# Side-chain changes at a nanobody interface with RelE

## The starting design

The starting design was a 117-residue nanobody set against a largely helical face of the addiction module toxin RelE from Coriobacteriaceae. All structures and binding effects described here were predicted by computation, and none was measured.

Target sequence: MAYKLEILESARRDEEDIVRYLARDAGSPAAALKFMDELDARAHSIQLSPFSRPLCLDASLAEAGYRSFAIMSYVVLYLVKEDTVYIARIFHQRQDYAGYVYVDESN

Starting binder sequence: QLQLVESGGGLVQAGGSLRLSCTASGTTFKMGWFRQGPGKEREFVASIRWSGIITYYVDSVKGRFTISRDNAKNTLYLQMNSLKSEDTAVYYCAAVDLGGQFKYSHWGKGTRVTVSS

Structure prediction before any mutation:
Amino acid sequence: MAYKLEILESARRDEEDIVRYLARDAGSPAAALKFMDELDARAHSIQLSPFSRPLCLDASLAEAGYRSFAIMSYVVLYLVKEDTVYIARIFHQRQDYAGYVYVDESN
Amino acid sequence: QLQLVESGGGLVQAGGSLRLSCTASGTTFKMGWFRQGPGKEREFVASIRWSGIITYYVDSVKGRFTISRDNAKNTLYLQMNSLKSEDTAVYYCAAVDLGGQFKYSHWGKGTRVTVSS
Repeated sequence: MAYKLEILESARRDEEDIVRYLARDAGSPAAALKFMDELDARAHSIQLSPFSRPLCLDASLAEAGYRSFAIMSYVVLYLVKEDTVYIARIFHQRQDYAGYVYVDESN
Repeated sequence: QLQLVESGGGLVQAGGSLRLSCTASGTTFKMGWFRQGPGKEREFVASIRWSGIITYYVDSVKGRFTISRDNAKNTLYLQMNSLKSEDTAVYYCAAVDLGGQFKYSHWGKGTRVTVSS
């Protein structure tokens, strides 16, 4: 049985901002569609093998149980808790995001 | 302006099947099906993200209904199997357009499904 997959409200807001930026501000609807496709495909892959990625290198994130994967120029942070994979945040790879990861775990 | 046109509704006996379609005039971030039964409020049935990989269903239809999309045709489908009388409703296609506010802002006019016992 595969784990459940939940995209938390914080991650949905991050995704919304990225999609809006790519489609509107960067003028690339194609990049926005690619981002959405890759996010869903990778999230599904993680759902099947949640521990395939190591814990984050940042000590605070690792202690909290965060793992990550990359989509284009973005890093997706996730947690595995019980039978569920939680997609928690999406940051640009150049952000110093360790201090900004505190998220509401509800949808 | 994004346009959504549903089709495939009709009369079917309990235990039967129907396939609904919804053609969109443009690209959508997410699409979904909602329904409104007699004297009831509109309720969520199922949704599907752009990729076609991630789907959501209301518990009462899980295992019986399958949502899918064909992005080349801008078309959303709902395969409804093992239909029950409580599935009787007007079914509405809804969409969140690309770059929108991540809420359903575009709606079709609906297609009627009647399940007789």

Residues are numbered sequentially along each chain, not by an antibody scheme. Binder R49 formed salt bridges with target E15 and D40, and binder S51 and I54 also met D40. Binder T27, F29, W50 and L98 covered a hydrophobic patch around target L33 and M36, while the backbone of binder G99 and G100 hydrogen-bonded to target R24 and R20, respectively. Each round made one change to the best binder so far, the incumbent.

## The acidic site around target D40

Round 1 changed S to R at position 51, where the serine had rested against target D40 and hydrogen-bonded to it. The prediction was a large loss of binding. The variant could not be placed reliably on the target, suggesting that arginine was too bulky here despite its complementary charge.

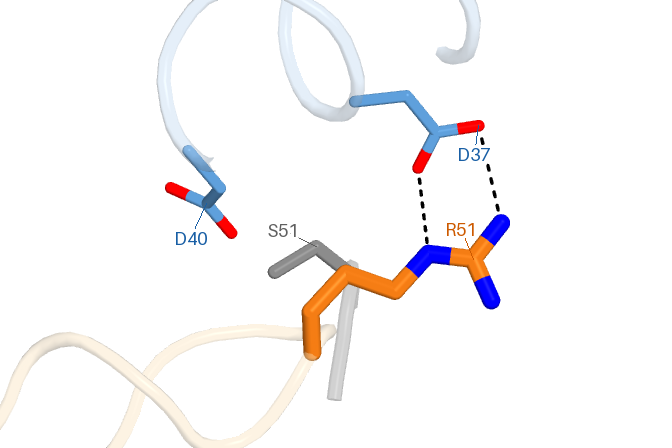
S to R at position 51, with the old side chain in gray, the new one in orange, and target D37 and D40 in blue. Here and below, any dashes link polar atoms that lie close in one sampled model; the text goes by what most predictions agree on, which may be fewer bonds.

Round 2 changed R to N at position 49, whose arginine had paired with target E15 and D40. This left the binder's modelled hold far looser than the incumbent's. No dependable bound arrangement emerged. A short, neutral asparagine probably could not replace a cation spanning both carboxylates.

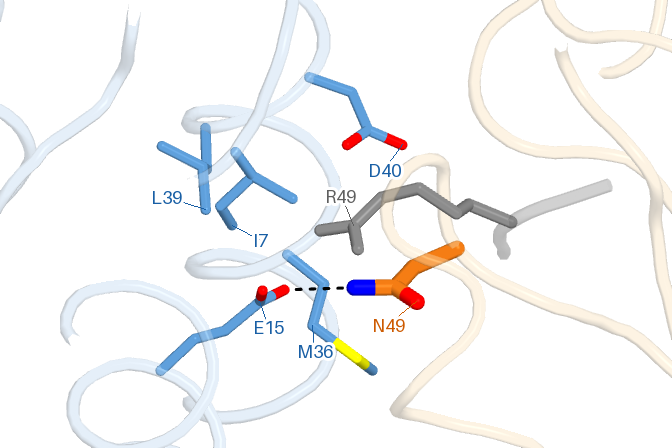
R to N at position 49, with target I7, E15, M36, L39 and D40.

Round 3 returned to the serine on target D40, changing S to N at position 51. The computed effect was strongly unfavorable for binding, and the binder's placement became uncertain. Asparagine can also donate hydrogen bonds, so its greater size was the likelier problem.

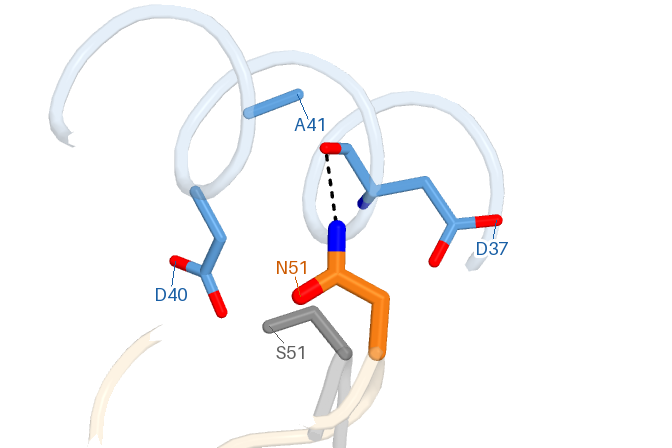
S to N at position 51, with target D37, D40 and A41.

## The CDR3 loop

Round 4 changed G to D at position 99, where the backbone had hydrogen-bonded to target R24. Variant and incumbent were predicted to bind about equally. The aspartate formed a salt bridge with R24, but binder T27 lost target L33 and binder L98 lost target P29, possibly cancelling the gain.

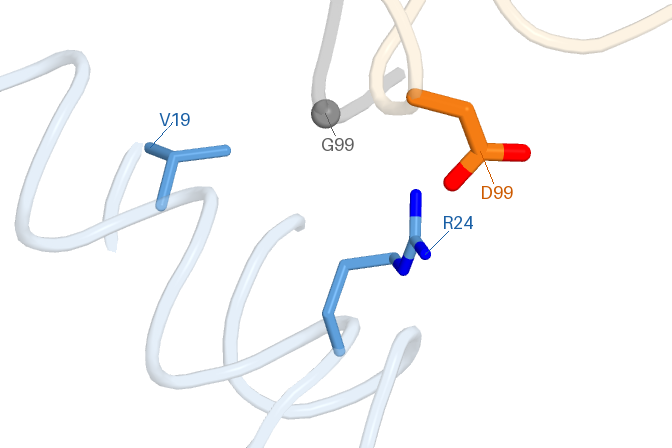
G to D at position 99, with target V19 and R24.

Round 5 changed G to L at position 100, whose backbone had bonded to target R20. Predicted affinity showed no real departure from the incumbent. The leucine lost that bond and only grazed target R24. Packing was gained on target I7 and R20 and lost on A41, apparently an even trade.

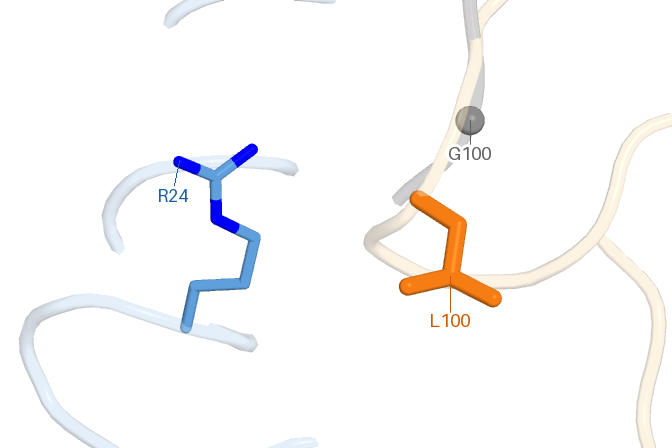
G to L at position 100, with target R24.

Round 6 changed L to F at position 98, which had lain against target A23, P29, L33 and M36. Relative to the incumbent, the modelled interaction was neither clearly stronger nor weaker. Phenylalanine contacted target V19, L33 and M36, so one large hydrophobic group seemed to serve as well as the other. The starting design remained the incumbent.

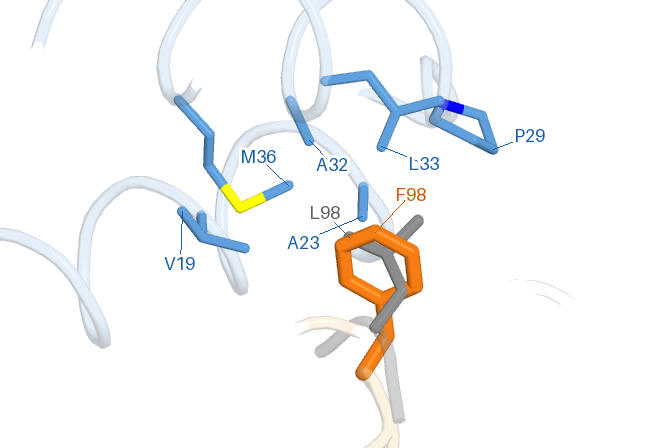
L to F at position 98, with target V19, A23, P29, A32, L33 and M36.

## Around target D40 and M36

Round 7 changed S to A at position 51, removing the hydroxyl that had bonded to target D40. The change was predicted to enhance binding and was carried forward. Alanine still sat against D40, and binder F102 gained contact with target V19 and R20. A compact side chain appeared to matter more here than the hydroxyl's hydrogen bond.

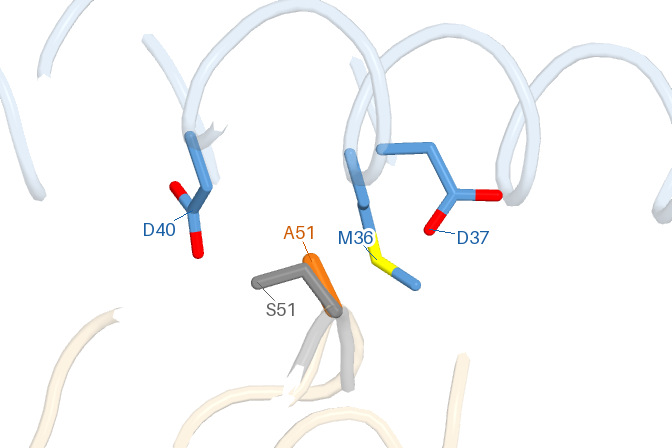
S to A at position 51, with target M36, D37 and D40.

Round 8 changed F to W at position 29, where the ring had contacted target E15, V19 and M36. The predicted hold on the target became much looser. Tryptophan kept those neighbors and added target E16, so the contacts did not explain the loss, although the larger ring may have fitted poorly.

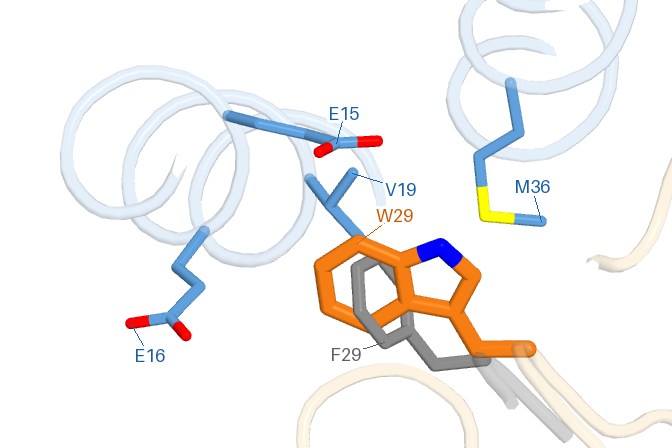
F to W at position 29, with target E15, E16, V19 and M36.

Round 9 changed L to S at position 98, which in this incumbent touched target A23 and M36. The expected effect on binding was highly unfavorable, and no bound position could be assigned with confidence. Since phenylalanine had been tolerated, the site probably needed hydrophobic bulk that serine lacked.

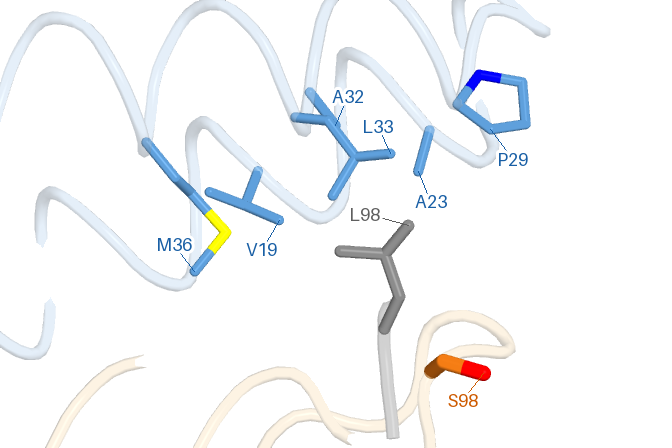
L to S at position 98, with target V19, A23, P29, A32, L33 and M36.

Round 10 changed A to K at position 51, replacing the methyl group that rested on target D40. The variant was predicted to bind far more weakly than the incumbent and had no reliable placement. As with arginine and asparagine, crowding was the likely cause.

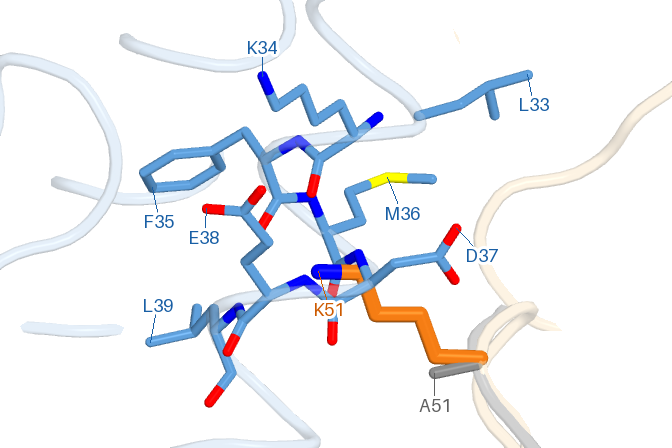
A to K at position 51, with the variant laid onto the earlier design's pose beside target residues L33 through L39.

## The helix bearing target R12 and E16

Round 11 changed K to E at position 30, where the lysine had made no consistent target contact. Predicted affinity improved, and the variant became the incumbent. Glutamate formed a salt bridge with target R12, plausibly turning repulsion into attraction. The binder also shifted: its W50 packed against target D37 and its A51 backbone bonded to target D40, while its R49 approached the like-charged target R12. Binder T27 left target L33, and binder L98 left target A23 and M36.

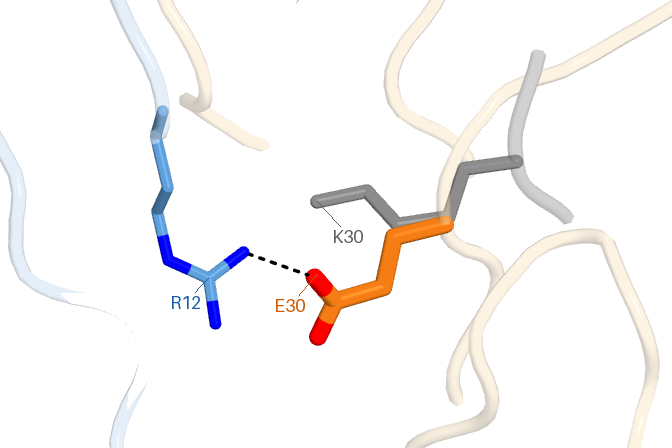
K to E at position 30, with target R12.

Round 12 changed E to M at position 30, replacing the partner of target R12. Relative to the incumbent, the computed interaction was much weaker. Methionine found no lasting contact, and the recent gains at target D37 and D40 disappeared, although binder L98 regained target M36. Together with the lysine result, this pointed to negative charge as the useful property.

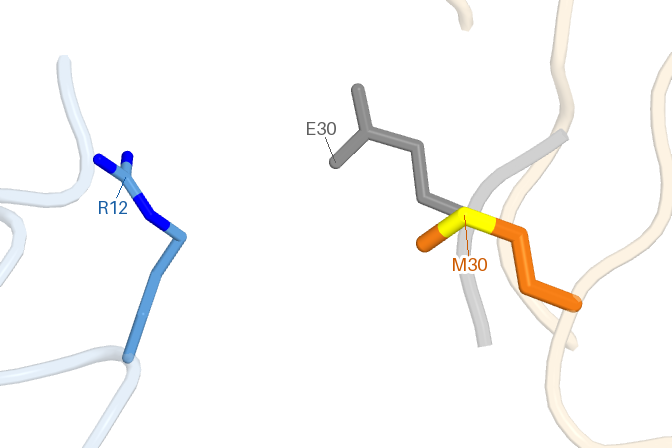
E to M at position 30, with target R12.

Round 13 changed G to L at position 99, whose backbone now hydrogen-bonded to target E16. The prediction was sharply reduced binding. Leucine only brushed target R24, both binder positions 99 and 100 lost their backbone bonds to E16, and packing against target D37 and R12 was lost elsewhere. Aspartate had been tolerated before the shift, so the new loop arrangement may have needed glycine, or leucine itself may have fitted badly.

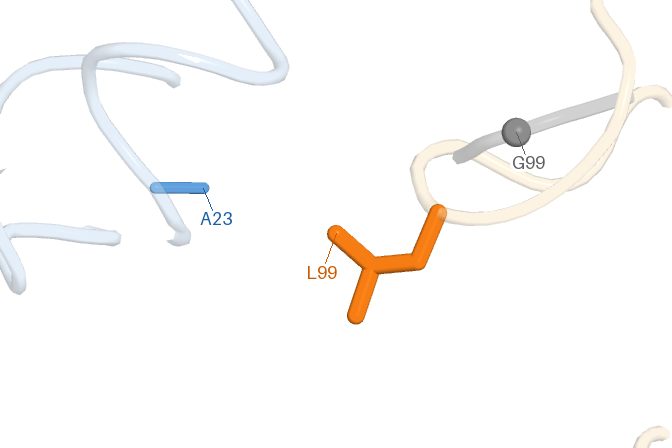
G to L at position 99, with the old binder laid onto the new pose near target A23.

Round 14 changed F to G at position 102, where the ring had lain against target R12 and R13. This left the modelled hold tighter, and the change was kept. Glycine made only marginal contact with target R12 and E16, but binder K103 formed a salt bridge with target E9, binder Y56 reached target L5, and binder T27 met target M36. Removing the ring may have let the binder settle, outweighing contacts lost by its I53, L98 and G100.

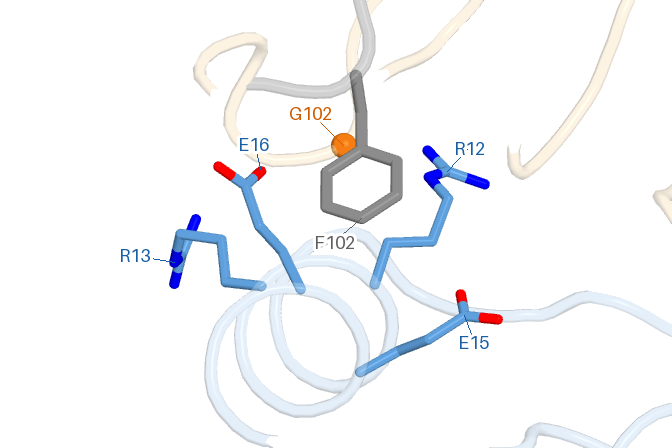
F to G at position 102, with target R12, R13, E15 and E16.

## The flanks at target H44 and E9

Round 15 changed I to Y at position 53, which had contacted target A41 and H44. The predicted effect was unfavorable for binding. Tyrosine retained both neighbors and added target D40, so lost contacts were not the explanation. A larger ring beside that carboxylate may have been awkward.

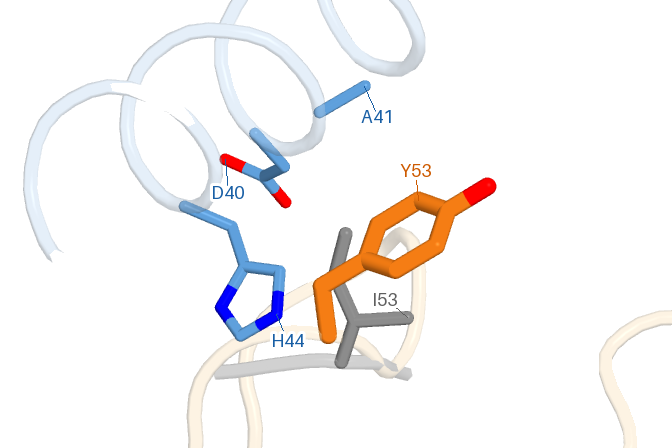
I to Y at position 53, with target D40, A41 and H44.

Round 16 changed K to A at position 103, whose lysine had paired with target E9. The variant was expected to bind much more weakly than the incumbent. Alanine had no persistent target contact, and binder T27 lost target M36. New contacts from binder L98 to target V19 and from the binder G102 backbone to target E16 apparently could not replace the salt bridge.

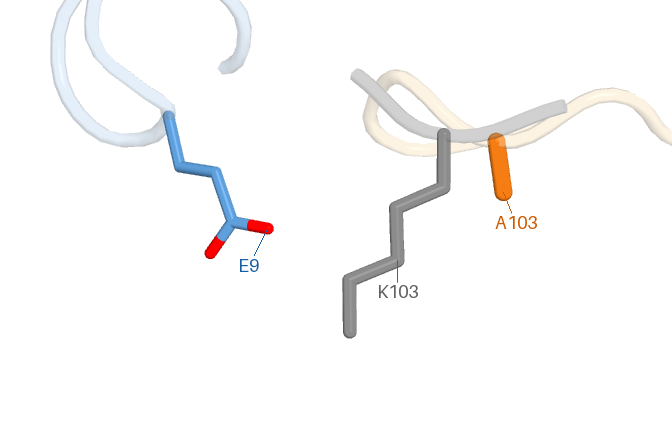
K to A at position 103, with target E9.

## The resulting interface

The best design was the round 14 variant, carrying K to E at position 30, S to A at position 51 and F to G at position 102. Its predicted binding ranked far above that of the starting design, and its interface was modelled with confidence.

Final binder sequence: QLQLVESGGGLVQAGGSLRLSCTASGTTFEMGWFRQGPGKEREFVASIRWAGIITYYVDSVKGRFTISRDNAKNTLYLQMNSLKSEDTAVYYCAAVDLGGQGKYSHWGKGTRVTVSS

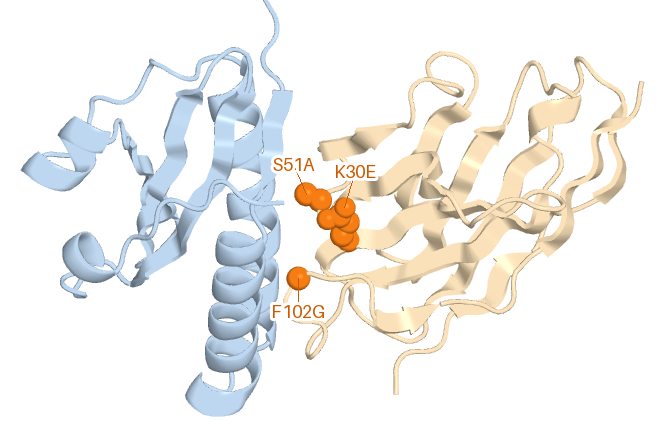
The whole final complex, with the target in pale blue, the binder in pale orange, and side chains that differ from the start as orange spheres.

The predictions favored a binder that matched the target's charges, with arginine at position 49 for target E15 and D40 and lysine at 103 for target E9. They also favored glutamate at binder position 30, although its bridge to target R12 was not among the final model's contacts. Between the charged sites, binder T27, F29 and W50 covered target M36, while binder I53, I54 and Y56 extended the interface to target A41, H44 and L5.

For binder side-chain size, the predictions favored alanine at 51, glycine at 102, and retaining glycine at 99 with its backbone bond to target E16. Position 98 accepted leucine or phenylalanine before the binder shifted, and its leucine finally lay against target E16 and R20. The predictions argued against anything larger than serine at 51, tryptophan at 29, tyrosine at 53, serine at 98, leucine at 99, and neutralizing the charge at 30, 49 or 103.